# Building an interface on a CHRD domain

A tryptophan sits on one strand of our target, a CHRD domain-containing protein from Pseudomonadota, with a methionine and several histidines for company. We approach this site with a 68-residue minibinder.

Here is the target: MDVSISRRAVMAFIGLACAGAMTLAQAAPVSFTVPLTGAQQVPPVQTSGNGTANISYDPDTRVVTWTITFSGLSGDATMAHFHGPAASGKNAPVKVWLSEKGAAVTSPVNGTATLSPADAKEFLAGEMYVNVHTKDHPAGEIRGQVVPPK

And here is the starting binder: DSFDDQWDLYIDGKKVARVEFYVYKNEEGEVESVDSEIIFYDENPEYMKIFYEIYYELKELYKKGAFN

Predicted complex (target, then binder):
């Protein structure tokens, strides 16, 4: 069994694109809840921690808004993300930071982001999940699959 | 001054796990805290065990400033 570990530098990108004005047609934002549990981790995590992500998505703008509440974690939350693409039972990289990078993560965690077209496709397909990480569970302590209503 | 580092674990040429270290330094350049995010692409318990052994060694090195 050959084992190797390799280090990679992280690269930051800044991009700006302007699009022309579009129609006044509106679809109502879609709101839903995502239960967060240790049992949904892959592999499952034994924890008294639990939570809920309240998510609103505007299909005209691709703006997602969240409020994440949680309690009973093994210690302080360190970060929270959307990950994807993955169905339940699979793990995936970070797509969206739900908490402020480098800041204390306290319940409730509130925020908003505009999804890229590619990320919005994954989000609407139910291929993203919420993950809340702690010091003792750097792979995640509580998790929930993001499945927007049709 | 603060920085992020990524490490990928390969077993028999297959990427099985990743860690991202988020290293926060004070104004003097000393490491103040290290946060970590781990992804298991292969949830084989033996691979996870191997990864955690390496992970804890790396995390201590980051805390001590070995990668500054």
């Amino acid at each position: 069994m050959d084992v190797s570990i390799s280090r990679r530098a992280v690269m930051a990108f800044i991009g700006l694109a302007c699009a022309g004005a579009m129609t006044l047609a509106q679809a109502a934002p879609v709101s839903f809840t995502v239960p967060l549990t240790g049992a949904q981790q892959v592999p499952p995590v034994q924890t008294s921690g639990n939570g809920t992500a309240n998510i609103s998505y505007d299909p005209d703008t691709r703006v997602v808004t969240w409020t994440i509440t949680f309690s009973g974690l093994s210690g302080d939350a360190t970060m929270a993300h959307f990950h994807g693409p993955a169905a339940s039972g699979k793990n995936a990289p970070v797509k969206v930071w739900l908490s402020e990078k480098g800041a204390a993560v306290t319940s409730p965690v509130n925020g908003t982001a505009t999804l890229s077209p590619a990320d919005a496709k994954e989000f609407l397909a139910g291929e993203m999940y919420v993950n809340v990480h702690t010091k003792d569970h750097p792979a995640g302590e509580i998790r929930g699959q993001v499945v927007p209503p049709k | 001054d603060s920085f992020d580092d990524q490490w990928d674990l390969y077993i028999d040429g297959k990427k099985v796990a990743r860690v991202e270290f988020y290293v926060y330094k004070n104004e003097e350049g000393e490491v103040e805290s290290v946060d970590s995010e781990i992804i298991f692409y292969d949830e084989n318990p033996e691979y996870m065990k191997i990864f955690y052994e390496i992970y804890y060694e790396l995390k201590e090195l980051y805390k001590k400033g070995a990668f500054n």

Every structure and binding outcome you will meet is a computed prediction, unsupported by experiment.

At the outset, the binder's first strand pairs with the target's N-terminal strand. Its second strand reaches the tryptophan, Trp97, while its third strand and helix meet the target's loops. Each round edits the running best.

## The rim at Gly102

We begin with Tyr24→Ser + Phe40→Thr, and the binder is predicted to hold the target more loosely. Tyr24, on the second strand, lies against target Gly102 and hydrogen-bonds to its backbone; little serine loses that hold. On the third strand, threonine adds a hydrogen bond to target Asn91 but gives up phenylalanine's packing on Ala139.

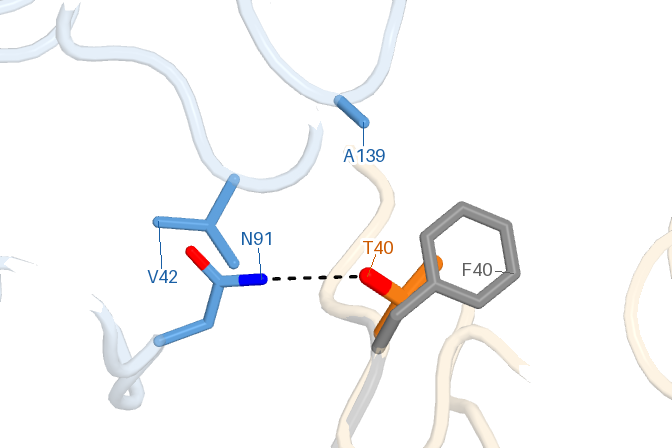
Phe40→Thr near target Val42, Asn91 and Ala139, with the old side chain gray, the new one orange and target residues blue. These views use one predicted model apiece and draw its polar contacts as dashes; the text follows the consensus of the predictions, so the two can differ.

With Tyr24→Leu + Glu37→Gln, predicted binding drops sharply. The ring at Gly102 goes, as does the charge on a third-strand residue touching target Met79, Val94 and His133. No reliable pose emerges, so we cannot trace the damage.

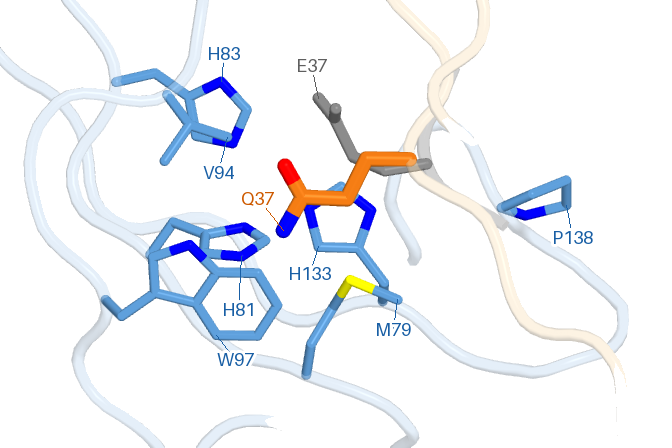
Glu37→Gln, laid onto the earlier pose, near target Met79, Val94, Trp97 and His133.

## The paired strands and their surroundings

The Leu9→Tyr + Tyr47→Ile form performs far worse in prediction than the running best. First-strand Leu9 only grazes target Val3 to Ile5, and helical Tyr47 grazes Met1; neither replacement makes a lasting contact. Binder Gln6 also loses its backbone pairing with target Arg8, so these lightly engaged residues may help position the strand.

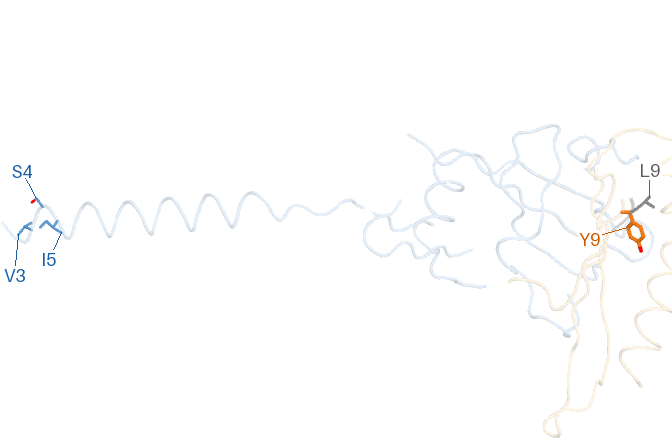
Leu9→Tyr beside target Val3, Ser4 and Ile5.

Introduce Asp4→Glu + Ile50→Leu and you get a steep decline in predicted binding. First-strand Asp4 forms a salt bridge with target Lys101, and helical Ile50 rests on Met1. Both edits preserve the chemistry, yet the complex cannot be placed with confidence, perhaps because reach and shape matter too.

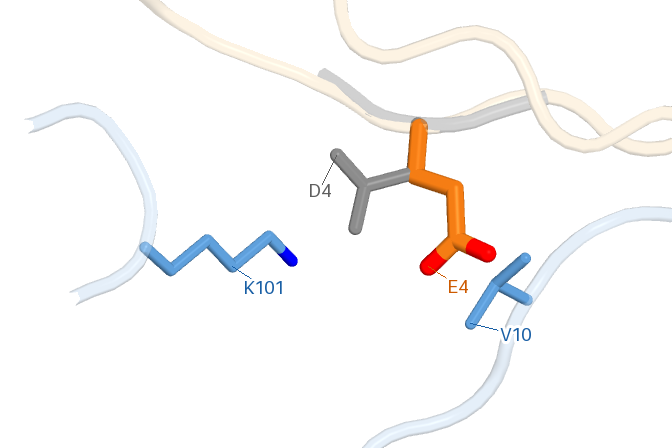
Asp4→Glu, laid onto the earlier pose, near target Val10 and Lys101.

As for Asp35→Ser + Met48→Val, this binder is expected to bind much more loosely. Third-strand Asp35 touches target Thr78, and helical Met48 touches Pro43. Shorter side chains may fall short of both, though there is no dependable pose to check.

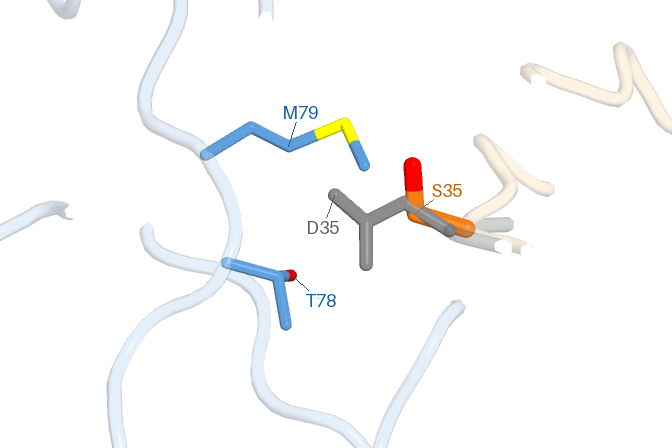
Asp35→Ser, laid onto the earlier pose, near target Thr78 and Met79.

Given Asp4→Met + Asp8→His, modelled binding falls steeply. The first strand sheds the acid that meets target Lys101 and another whose backbone pairs with Ser6. Losing negative charge beside a basic stretch of target is a plausible cause, but the new arrangement is uncertain.

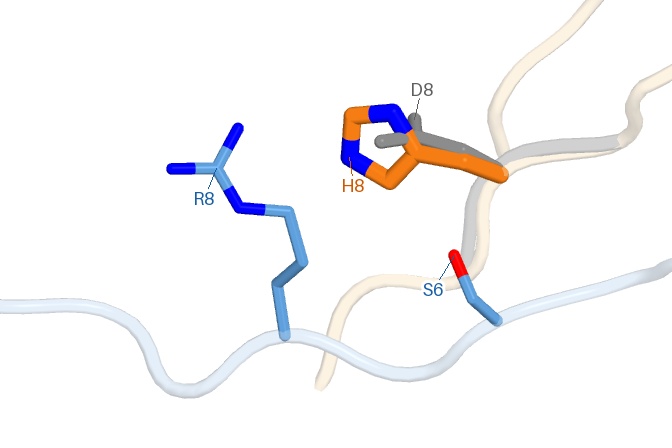
Asp8→His, laid onto the earlier pose, near target Ser6 and Arg8.

## The loops at Asn91 and Pro138

The Phe40→Tyr + Tyr41→Gln form is predicted to fare far worse than the running best. Phe40 packs against target Ala139, where an added hydroxyl might fit poorly, and the binder's loop residue Tyr41 brushes Pro93. Without a trustworthy pose, either edit could be responsible.

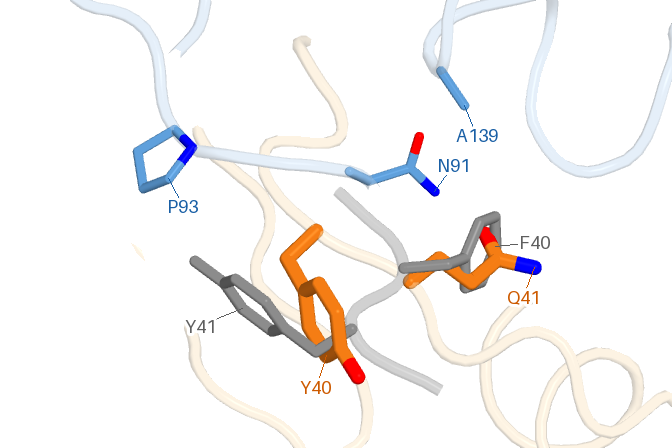
Phe40→Tyr + Tyr41→Gln, laid onto the earlier pose, near target Asn91, Pro93 and Ala139.

Introduce Tyr10→Phe + Glu43→Phe and predicted binding improves. First-strand position 10 keeps its backbone pairing with target Ser4. In the binder's loop, Phe43 gives up glutamate's hydrogen bond to target Asn91 but still covers Val42 and Pro43, nonpolar partners that probably prefer a ring to an acid. Both edits carry forward.

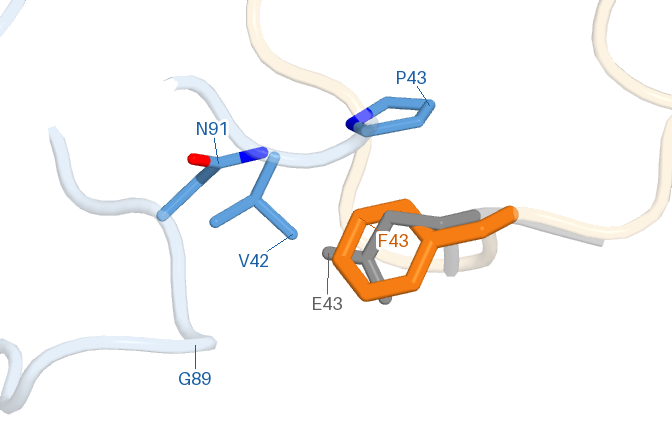
Glu43→Phe among target Val42, Pro43, Gly89 and Asn91.

With Tyr24→Asn + Ile38→Ser, the binder is expected to grip far more loosely. Third-strand Ile38 makes a backbone hydrogen bond to target Pro138 and packs against it and Ala139. Small polar groups presumably replace this side chain and the ring at Gly102 poorly; no convincing pose results.

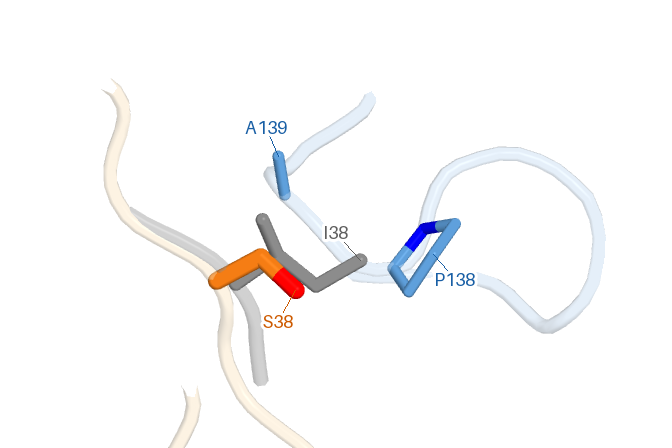
Ile38→Ser beside target Pro138 and Ala139.

## The patch at Thr78 and Met79

Given Asp35→Leu + Ser36→Gly, computed binding rises. In the running best, Asp35 only skims target Thr78 and Met79, whereas leucine settles against both, a sensible match for their methyl groups. Its neighbour at 36 stays marginal, while binder Leu9 gains packing on target Ile5. This pair joins the running best.

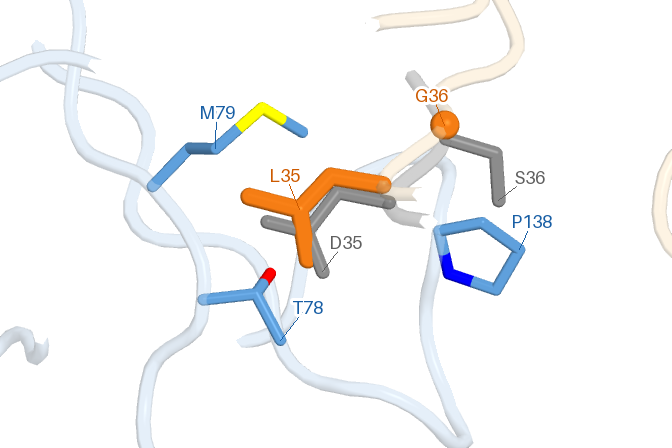
Asp35→Leu + Ser36→Gly near target Thr78, Met79 and Pro138.

The Leu35→Val + Tyr55→His form does far worse in prediction than the running best. Valine still touches target Thr78 and Met79, and histidine, on the helix, still touches Pro138. Binder Phe51 loses target Val3, but the contacts hardly explain so large a fall.

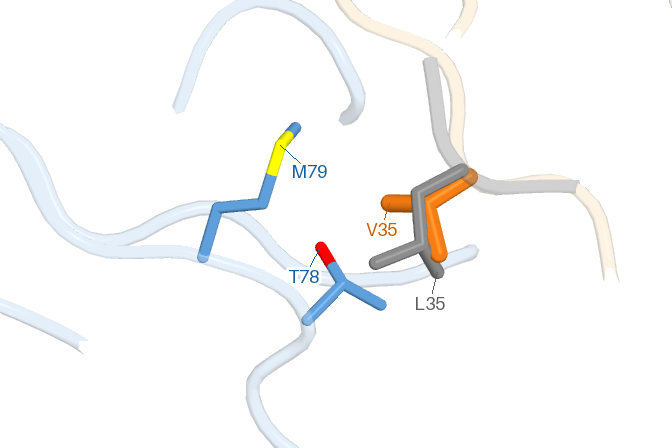
Leu35→Val against target Thr78 and Met79.

## Across the binder's sheet

Introduce Asp4→Thr + Gln6→Arg and predicted binding declines. Threonine trades the salt bridge to target Lys101 for backbone pairing with Val10. Arg6 keeps the backbone bond to target Arg8 but shifts its packing to Val10. The strand becomes more positive, which probably suits these basic neighbours less.

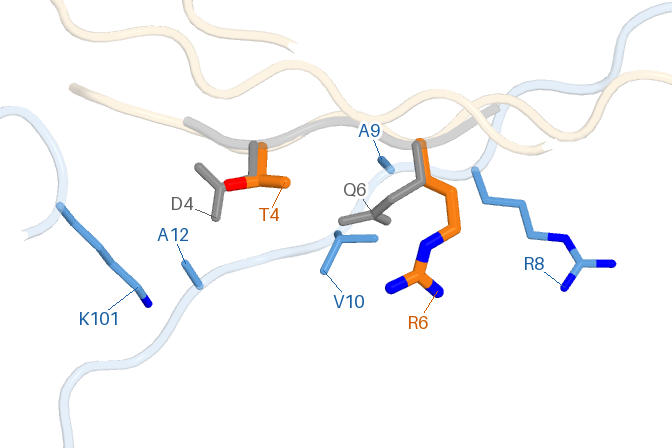
Asp4→Thr + Gln6→Arg near target Arg8, Val10 and Lys101.

With Ile11→Thr + Tyr24→Phe, the binder is predicted to bind much like the running best. First-strand Thr11 loses isoleucine's packing on target Met1 and Val3. Phe24 loses the hydrogen bond to Gly102 but still lies against it and Lys101, suggesting the hydroxyl is dispensable. The running best is unchanged.

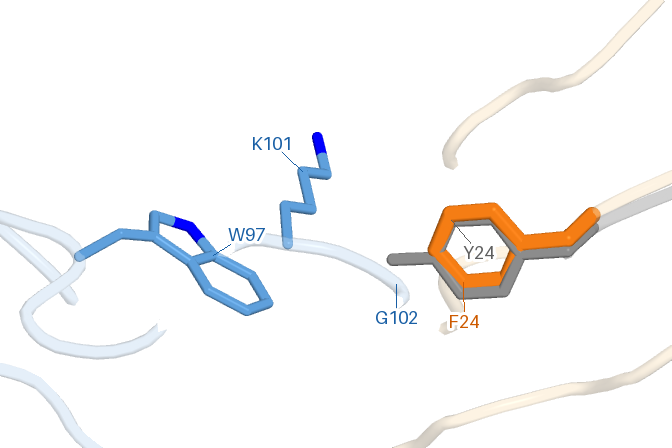
Tyr24→Phe near target Trp97, Lys101 and Gly102.

Given Asp4→Lys + Phe10→Met, expected binding drops. Met10 preserves phenylalanine's contacts with target Ser4. Lys4 finds target Met11 and Phe13 but forfeits the Lys101 salt bridge, making the charge reversal the likelier culprit.

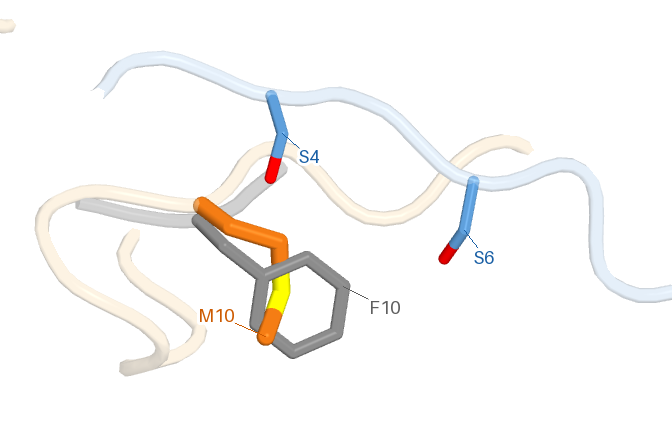
Phe10→Met beside target Ser4 and Ser6.

The Leu35→Phe + Gly36→Ala form is modelled as worse than the running best. The ring keeps target Thr78 but loses Met79, while alanine remains as peripheral as glycine. Extra bulk seems no substitute for leucine's shape.

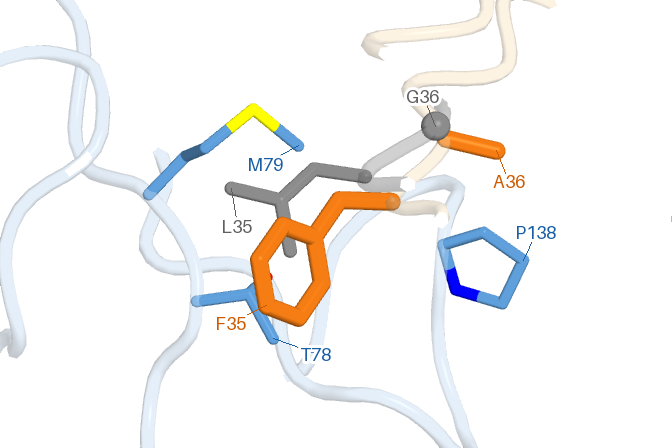
Leu35→Phe + Gly36→Ala near target Thr78, Met79 and Pro138.

## Arg8 and the target's loops

Introduce Arg18→Glu + Tyr24→Phe and you get an improvement in predicted binding. Second-strand Arg18 sits close to target Arg8, positive against positive; glutamate turns that repulsion into a salt bridge. Phe24 again packs on Lys101 and Gly102. The charge swap is the likelier driver, though untested alone, and we keep both.

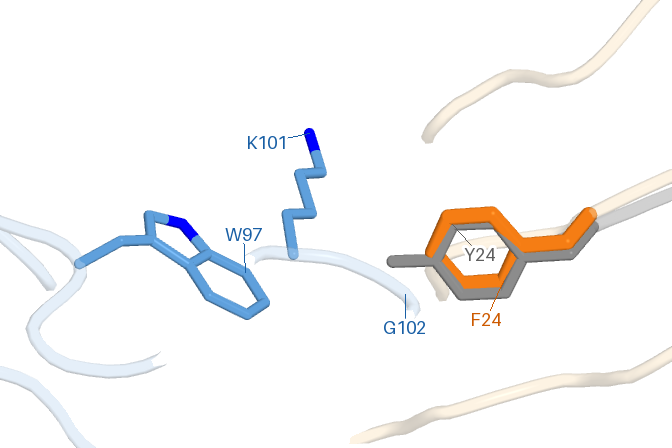
Tyr24→Phe beside target Trp97, Lys101 and Gly102.

With Phe40→Asn + Lys59→Asp, the predicted hold is looser. Asparagine keeps the backbone bond to target Asn91 and adds a hydrogen bond to Val42's backbone, but abandons Ala139. Helical position 59 has no stable partner either way. As with threonine, a polar bond apparently fails to repay lost packing.

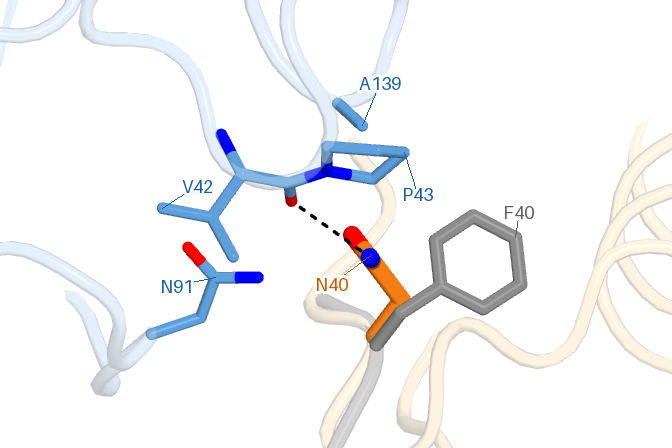
Phe40→Asn among target Val42, Pro43, Asn91 and Ala139.

Given Glu18→Arg + Phe43→Glu, modelled binding drops. Both restore starting residues: like charges meet again at target Arg8, and an acid returns to Val42 and Pro43. Binder Asp4 also loses Lys101. This supports the earlier gains without separating their contributions.

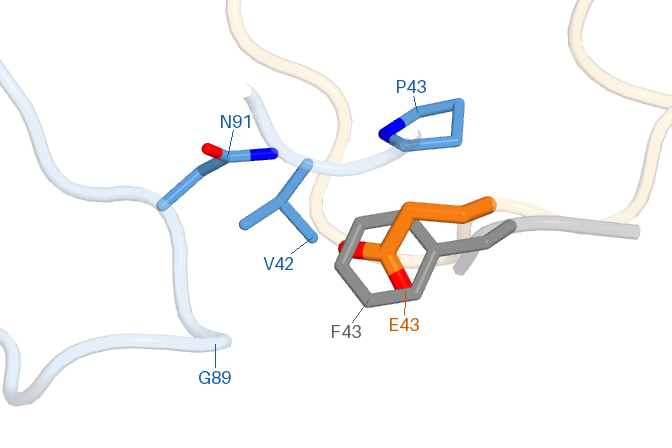
Phe43→Glu among target Val42, Pro43, Gly89 and Asn91.

The Asp5→Leu + Ile38→Ala form is predicted to perform far worse than the running best. On the first strand, leucine cannot replace Asp5's salt bridge to target Arg7, and the Asp4 bridge to Lys101 goes too. Alanine still meets Pro138 and Ala139, though with less nonpolar surface to offer.

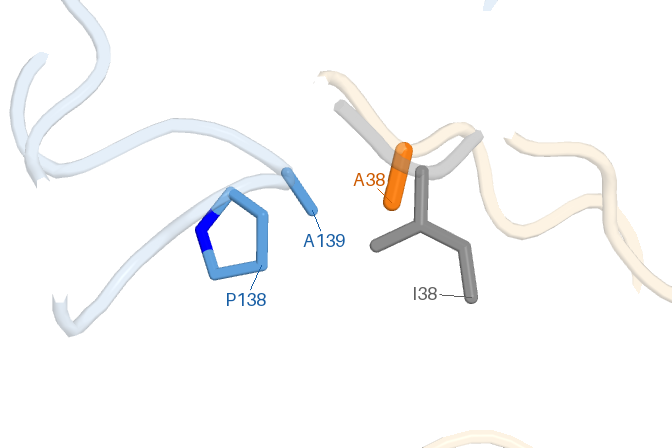
Asp5→Leu's companion edit, Ile38→Ala, beside target Pro138 and Ala139.

## What this target wants

The best design carries Tyr10→Phe + Arg18→Glu + Tyr24→Phe + Asp35→Leu + Ser36→Gly + Glu43→Phe. It is predicted to bind far better than the start, through a confidently modelled interface.

Here is its sequence: DSFDDQWDLFIDGKKVAEVEFYVFKNEEGEVESVLGEIIFYDFNPEYMKIFYEIYYELKELYKKGAFN

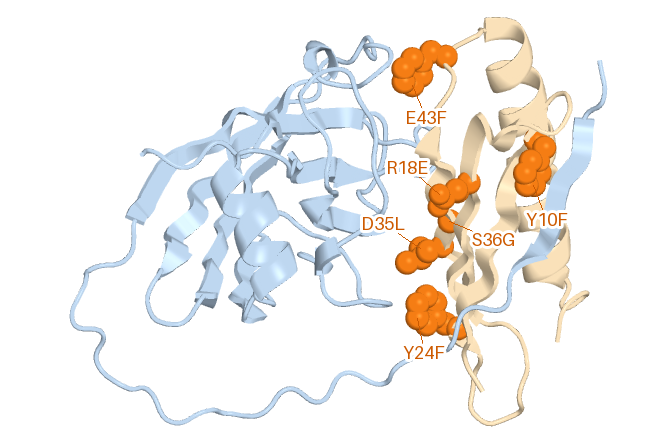
The final complex, with the target pale blue, the binder pale orange and side chains that differ from the start as orange spheres.

Because the edits come in pairs, each single-residue preference is an inference. The predictions favor a first strand that pairs with the target's backbone through binder positions 6, 8, 10 and 12, supported by acids: Asp4 for target Lys101, Asp5 for Arg7, and Asp8 and Glu18 for Arg8.

Elsewhere they favor well-fitted nonpolar side chains. That means a ring at binder position 24 over target Gly102, leucine at 35 against Met79, isoleucine at 38 against Pro138, and phenylalanines at 40 and 43 against Ala139 and the Val42–Pro43 patch. Binder Tyr22, never edited, covers target Trp97.

They disfavor positive charge near the target's basic residues, small polar groups in place of packed rings or isoleucine 38, and either valine or phenylalanine at 35. On this target, an added hydrogen bond appears to be poor compensation for a lost salt bridge or lost nonpolar packing.